Tuning a nanobody against RNA polymerase subunit sigma-70

The target, a sigma-70 sequence (possibly a single domain) from unclassified Candidatus Latescibacteria: MTISKDDRETFERMVDKYEKPIFNVVFRMVNDYEDAMDITQTTFVKAYENLHRYDPTHKFFSWLYKIAVNESLNHINKRKRSARLNRDFALGQKTPDEYFTQSETAEQIQDGLMALKFDYRVVVILRHFLSFSYREISEILGIPEKTTKSRLYTGRQQLRDVLVRQGYAR

The starting nanobody: QVQLVETGGGLVQPGGSLRLSCTASGFILALLSRTWYRQAPGKQRELVAVIGRSQKILNYTDSVRGRFTISRDNTKNMVYLQMNSLKPEDTAVYYCNVRRTNSWGQGTQVTVSS

The two are predicted to dock like this:
Amino acid sequence: MTISKDDRETFERMVDKYEKPIFNVVFRMVNDYEDAMDITQTTFVKAYENLHRYDPTHKFFSWLYKIAVNESLNHINKRKRSARLNRDFALGQKTPDEYFTQSETAEQIQDGLMALKFDYRVVVILRHFLSFSYREISEILGIPEKTTKSRLYTGRQQLRDVLVRQGYAR
Amino acid sequence: QVQLVETGGGLVQPGGSLRLSCTASGFILALLSRTWYRQAPGKQRELVAVIGRSQKILNYTDSVRGRFTISRDNTKNMVYLQMNSLKPEDTAVYYCNVRRTNSWGQGTQVTVSS
């Protein structure tokens, strides 16, 4: 599919702007650095391939994050059905330059997030790690704002309960 | 179509250094993550290091952490792997790829022997 020179430059700027935030949200959802790199790459390739279908009456970030959330869910669903074969590609889960999990507390919160069902996990991540408003989250997920608010309330409660049960919080 | 060319391999003594280079062409693929893999004789290809476009999203396999440094120059569409303190177990053909492609170049041979 051919895109104009101006569109290519615009898309390049969008990759520069959103690669790290997209990676961060994907990593929080799937808790695997290697998979998060792969899903982030797929997100931008799909965005590029479907750029002509983008409806400019909607915010671009909402469209992009929706792709990222959908790809993360697809990955999680495939993993449940498949044997794990990526043990041989075990890039270290932690490096000296790992800026996403820099403390024991951050690791504990991440473990707690993975205990949540995806519908709750995603709203908690978008709200508290990406600081999106209820309206922005609703736009990304295609759900009513009342549903976003309800899922955030329940998700926060479930996360707190998990962290308390694991001995990390009260 | 992706064109990925690996260069910089060679024969080096233990403790030595090499710098591998990866050149990519093609608009969308030049924007994406670049991954170094290696394959020793009789072994499966393994991931070594990965770097995203922003250069702030990177990782290493544990066996090379602290010895290898991945970097990229987006103005030249180049990705580098600086390999220091090389060990015989680093001997392999090194490949540069983007994770979406199943096409592999010839790679560049790194041999570490006394």

The site is mostly helical. The binder's CDR1 loop meets a largely hydrophobic patch around target Phe11 and Tyr48. CDR2 spans the acidic Glu12, Asp16 and Glu19 and reaches Phe23, Tyr33 and Met37, while CDR3 lies by Asp38 and Gln41. Residues are numbered sequentially along each chain, without an antibody numbering scheme.

All structures and binding effects here are computed, not measured. Each trial makes one mutation in the parent sequence, meaning the best design up to that point.

Problem: What happens on mutating binder Lys56 to Ser, in CDR2?

Solution: The mutation is predicted to be advantageous and joins the parent sequence. Lysine only grazes target Lys20 and Tyr99, and serine keeps just the slight contact with Lys20. The binder repositions, and its Ser33 gains a hydrogen bond to target Gln41. Removing a long, positive side chain from beside another lysine may be what helps.

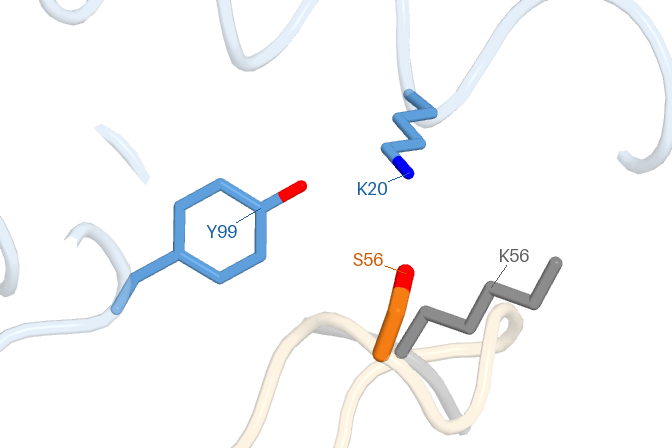
Lys56 to Ser near target Lys20 and Tyr99, with the old side chain gray, the new one orange and target residues blue. These views use one predicted model apiece and draw its polar contacts as dashes; the text counts only contacts that most of the models share.

Problem: What does changing binder Ser33 to Ala do in CDR1?

Solution: It is predicted to be tolerated, and the parent stays. Alanine lacks the hydroxyl that bonds to target Gln41, while binder Leu47 picks up contact with target Leu91. Either the hydrogen bond is worth little or the new contact offsets its loss.

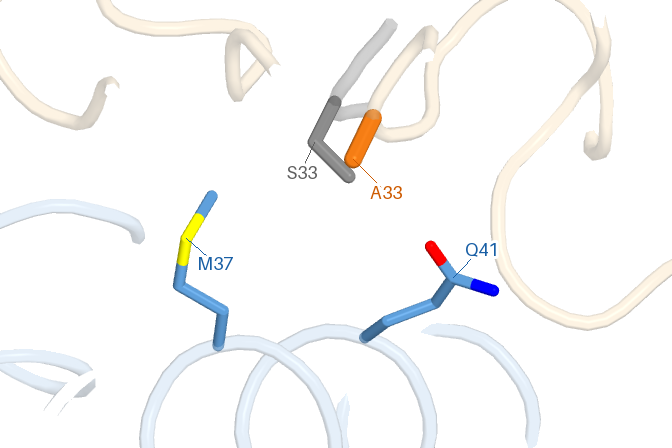
Ser33 to Ala, with target Met37 and Gln41.

Problem: How does binder Ile57 to Tyr fare in CDR2?

Solution: It ranks lower. Isoleucine nestles among target Glu19, Lys20, Phe23 and Met37, of which tyrosine retains only Met37. Binder Arg53 also loses its salt bridge to target Glu12, and binder Leu58 its backbone hydrogen bond to Tyr33. The ring seems to fit poorly enough to disturb its neighbors.

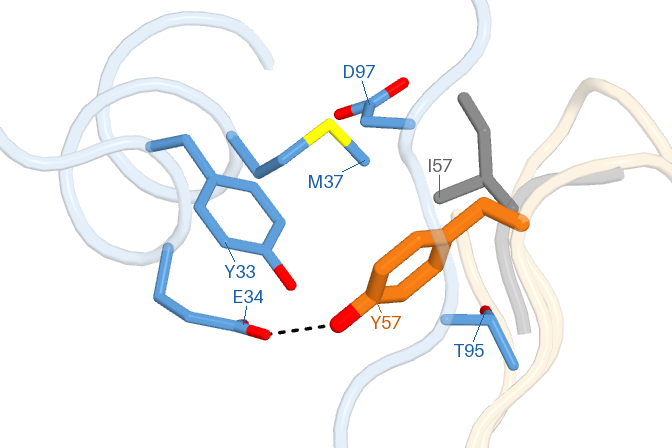
Ile57 to Tyr, with the old binder overlaid on the new pose, near target Tyr33, Glu34 and Met37.

Problem: What follows from mutating binder Arg53 to Tyr, in CDR2?

Solution: The ranking hardly moves, so arginine stays. The salt bridges to target Glu12 and Asp16 disappear, but tyrosine lies against Val15 and Asp16 and keeps the backbone hydrogen bond to Glu19. Binder Ser54 also engages Glu19 more fully. Packing can apparently substitute for charge pairing here.

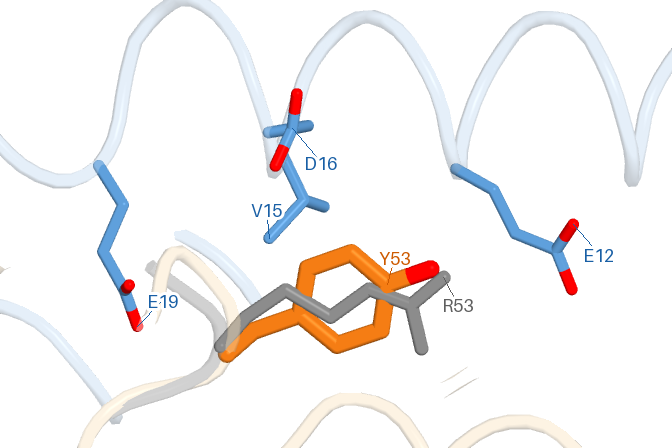
Arg53 to Tyr, with the old binder overlaid on the new pose, beside target Glu12, Val15, Asp16 and Glu19.

Problem: In CDR3, what is the effect of binder Arg100 to Leu?

Solution: The mutation is neutral in silico and is not kept. Arginine forms a salt bridge with target Asp38, whereas leucine merely brushes Asp38, Gln41 and Thr42 as the binder settles differently. That salt bridge appears dispensable.

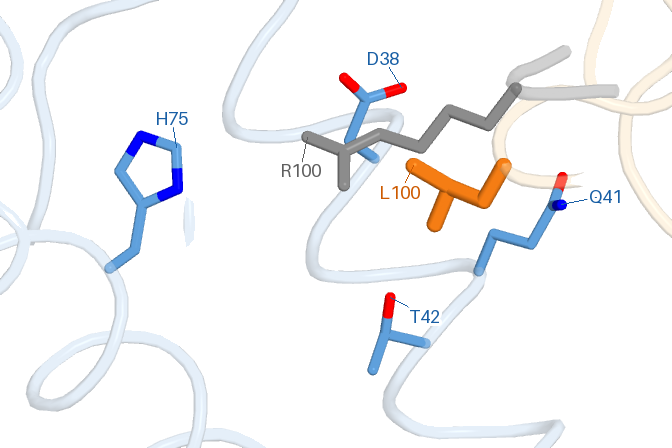
Arg100 to Leu, with target Asp38, Gln41 and Thr42.

Problem: How does binder Val50 to Phe play out in CDR2?

Solution: It ranks about level with the parent, which stands. Valine rests on target Met37, and the larger ring also reaches Tyr33, with some movement of the binder. The added contact brings no clear predicted gain.

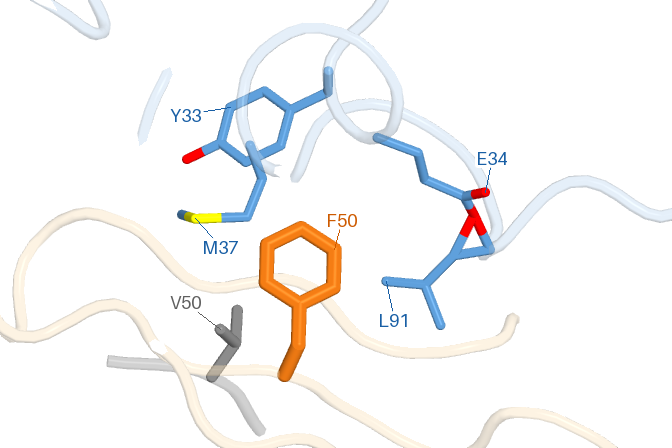
Val50 to Phe, with target Tyr33, Glu34, Met37 and Leu91.

Problem: What happens with binder Phe27 to Pro, in CDR1?

Solution: It outperforms the parent in silico and is carried forward. Phenylalanine lies against target Arg8 and Tyr48, while proline only skims Met1 and Ile3. The binder moves, however, bringing its Leu31 onto target Arg8, Leu32 onto Phe11 and Leu47 onto Leu91. Proline restricts the backbone and may favor a loop shape that seats neighboring residues better.

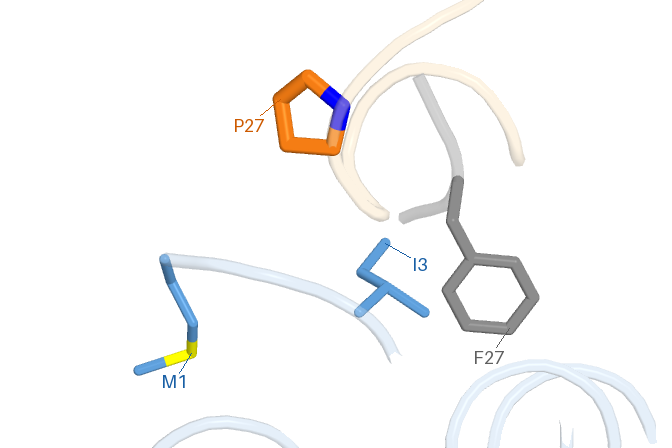
Phe27 to Pro, with the old binder overlaid on the new pose, near target Met1 and Ile3.

Problem: What comes of mutating binder Ile57 to Thr?

Solution: This is expected to hurt. Threonine holds on to target Phe23 but loses Glu19 and Met37, and binder Leu47, Val50 and Asn59 part from target Leu91. With both a larger ring and a smaller polar group ranking lower, the position seems to suit a medium-sized aliphatic side chain.

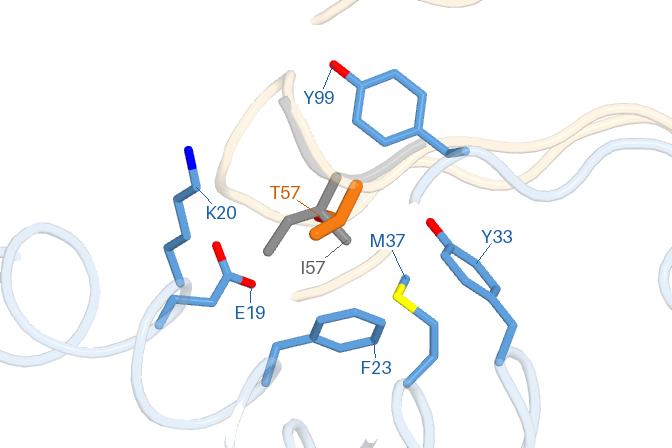
Ile57 to Thr, with target Glu19, Lys20, Phe23 and Met37.

Problem: How does binder Ser56 to Trp compare?

Solution: It underperforms in silico. Tryptophan presses against target Lys20, which serine only grazes. The contacts do not explain the decline, though bulk may be awkward at this point in the loop.

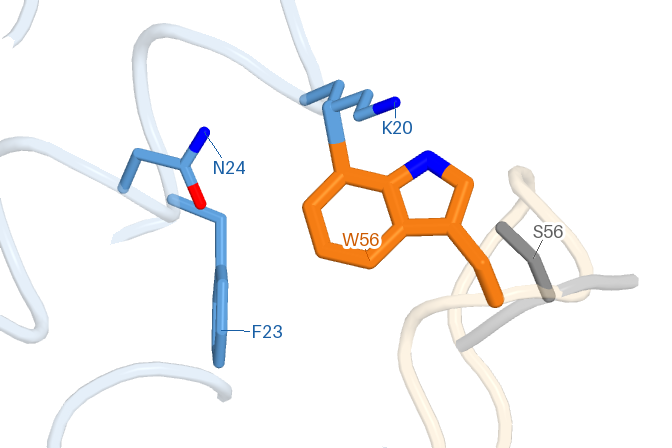
Ser56 to Trp, with target Lys20, Phe23 and Asn24.

Problem: And what about binder Ser56 to His?

Solution: It is predicted to be severely damaging. Histidine leaves target Lys20 and makes only glancing contact with Asp97. Binder Leu31, Leu32 and Asn59 lose their contacts with target Arg8, Phe11 and Leu91, respectively. Serine outranks every larger residue tried here, although size alone cannot explain why histidine does worse than tryptophan.

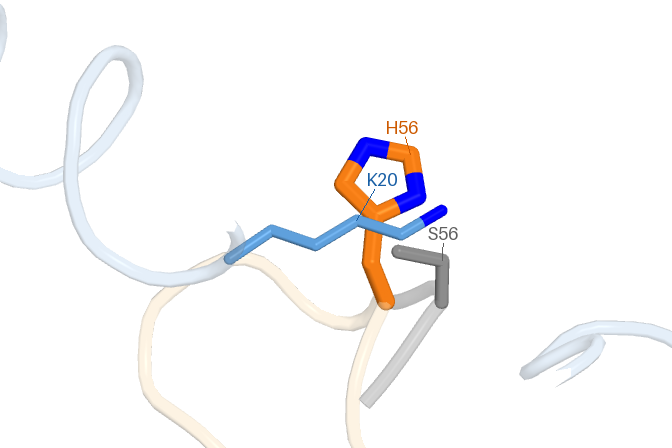
Ser56 to His, with target Lys20.

Problem: What does binder Ile28 to Val do in CDR1?

Solution: The mutation ranks lower, so isoleucine remains. Valine still meets target Phe11 and Tyr48 but no longer reaches Ile3 or Val45, and binder Val50 loses target Leu91. Being one carbon shorter, valine probably fills this hydrophobic patch less well.

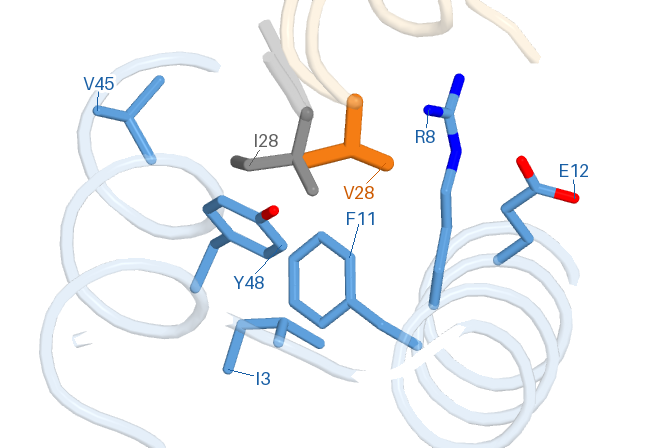
Ile28 to Val, with target Ile3, Phe11, Val45 and Tyr48.

Problem: What is the result of binder Gly52 to Met, in CDR2?

Solution: It is expected to help, and the parent sequence takes it on. Glycine scarcely contacts target Glu19 and Met37, whereas methionine fits against both and against Thr40. Binder Asn59 gains a hydrogen bond to target Glu34 and binder Ile28 reaches Arg8, although some packing elsewhere is lost, including binder Leu32 against Phe11. The flexible, nonpolar side chain plausibly fills space that glycine leaves empty.

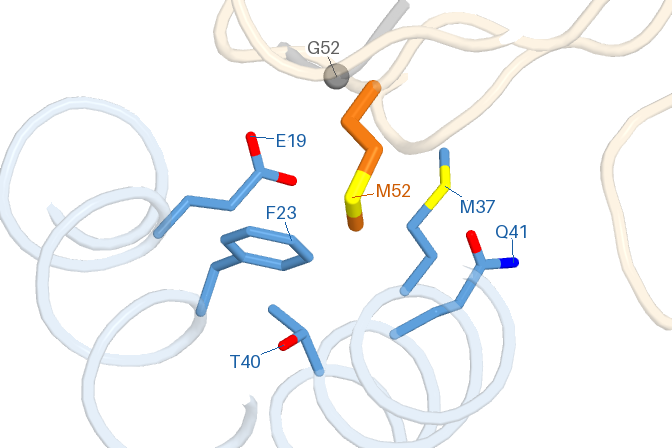
Gly52 to Met, with target Glu19, Met37 and Thr40.

Problem: How does binder Arg53 to Tyr fare with Pro27 and Met52 in place?

Solution: It is again predicted to be tolerated, and is not adopted. Tyrosine gives up the salt bridges but hydrogen-bonds to target Glu12, lies along Glu12, Val15 and Asp16, and preserves the backbone bond to Glu19. CDR1 gains some contacts and loses others. A positive charge does not seem essential here.

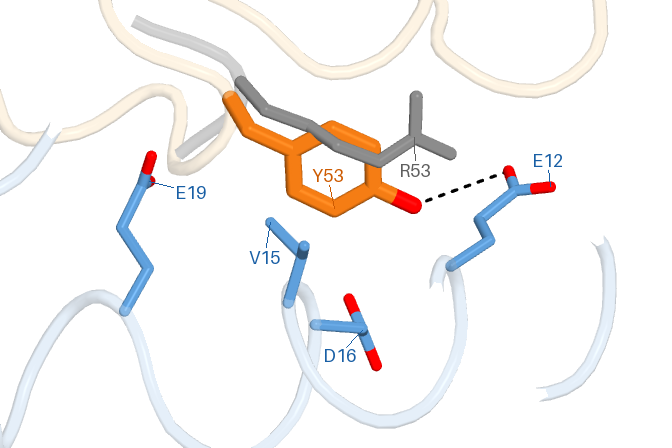
Arg53 to Tyr, with target Glu12, Val15, Asp16 and Glu19.

Problem: What happens on changing binder Leu29 to Phe, in CDR1?

Solution: The predicted effect is negligible, and leucine stays. Both side chains rest against target Val45, and binder Ser54 adds a contact with target Lys20. The ring finds no new partner, which may be why its size earns nothing.

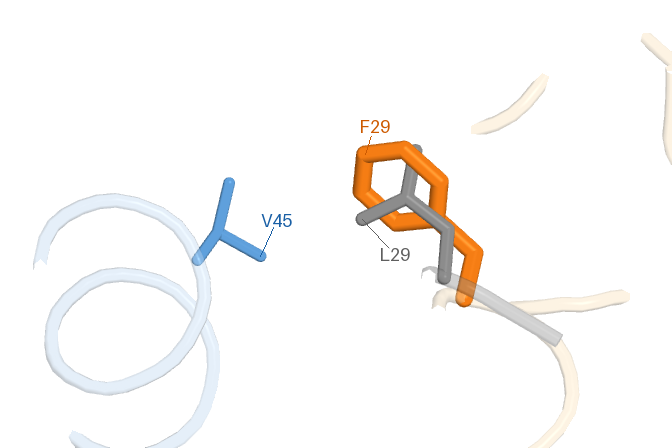
Leu29 to Phe, with target Val45.

Problem: Further along CDR1, what does binder Leu32 to Phe do?

Solution: It ranks alongside the parent, which is retained. Phenylalanine keeps target Gln41 and trades Val15 for Val45. Binder Leu31 gains target Phe11, but Ile28 loses Arg8 and Phe11, and Leu29 loses Val45. The loop appears to redistribute its packing without improving it.

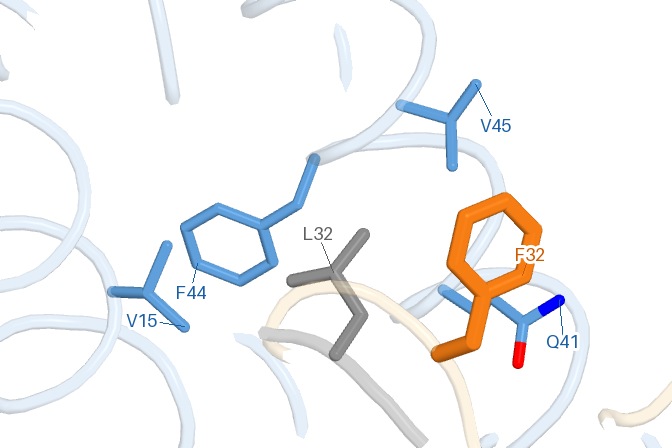
Leu32 to Phe, with target Val15, Gln41, Phe44 and Val45.

Problem: What is the effect of binder Arg53 to Asp?

Solution: It is predicted to be damaging. Aspartate keeps the Val15 contact and the backbone bond to Glu19, but loses the salt bridges and puts a negative charge near target Asp16 and Glu19. Since uncharged tyrosine is tolerated, repulsion is a likelier cause than the missing salt bridges alone.

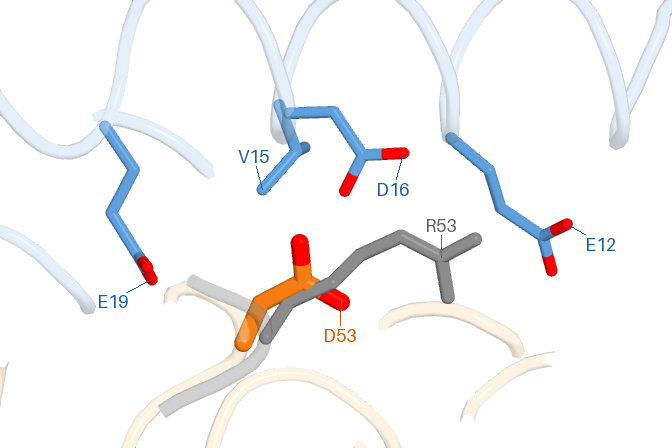
Arg53 to Asp, with target Glu12, Val15, Asp16 and Glu19.

Problem: How does binder Leu32 to Ile turn out?

Solution: It makes little difference in silico and is not kept. Isoleucine stays against target Gln41 and swaps Val15 for Phe11, while binder Ser33 and Arg99 lose backbone hydrogen bonds to Gln41. This position seems to accept several hydrophobic shapes.

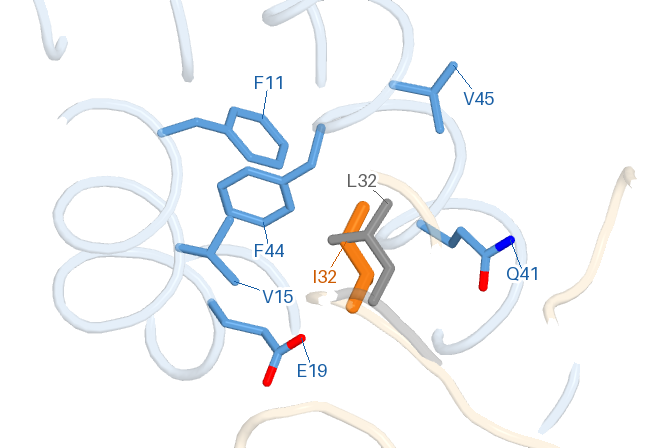
Leu32 to Ile, with target Phe11, Val15 and Gln41.

Problem: What follows from binder Val50 to Thr?

Solution: The mutation is predicted to be tolerated, leaving the parent unchanged. Threonine is shaped much like valine and rests on target Met37 just as valine does. Together with the phenylalanine result, this suggests some latitude in size and polarity.

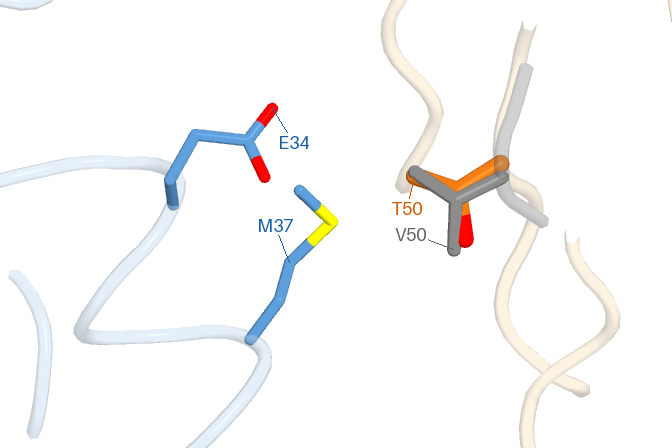
Val50 to Thr, with target Glu34 and Met37.

The best design overall carries Phe27 to Pro, Gly52 to Met and Lys56 to Ser. It ranks far higher than the start, and its predicted interface is moderately confident.

Its sequence: QVQLVETGGGLVQPGGSLRLSCTASGPILALLSRTWYRQAPGKQRELVAVIMRSQSILNYTDSVRGRFTISRDNTKNMVYLQMNSLKPEDTAVYYCNVRRTNSWGQGTQVTVSS

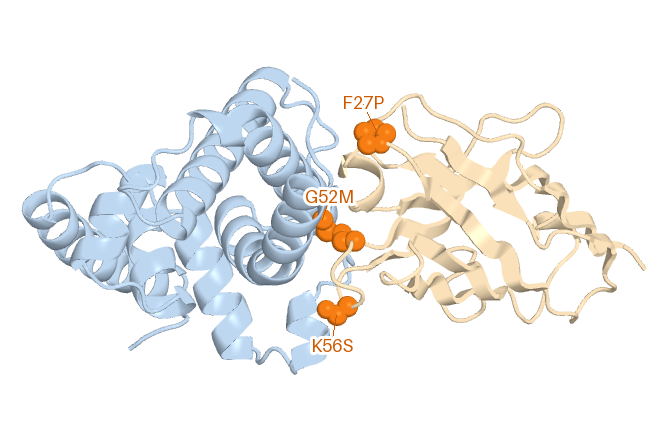
The whole final complex, with the target pale blue, the binder pale orange and side chains that differ from the start as orange spheres.

What does this target want from a binder? The predictions favor well-fitted nonpolar side chains: binder Ile28 against target Phe11 and Tyr48, Met52 against Glu19, Met37 and Thr40, and Ile57 against Lys20, Phe23 and Met37. They also favor proline at binder position 27 and a small serine at 56. Position 53, facing the acidic helix, takes arginine or tyrosine.

Binder positions 29, 32 and 50 add packing but accept the alternatives tried, and neither the Ser33 hydroxyl nor the Arg100 salt bridge appears essential. Binder Leu58, Asn59 and Arg99 make polar contacts with target Tyr33, Glu34, Asp38 and Gln41, though their importance is untested. The predictions argue against a negative charge at 53, lysine or a ring at 56, shortening Ile28, and replacing Ile57 with a bulky aromatic or a small polar residue.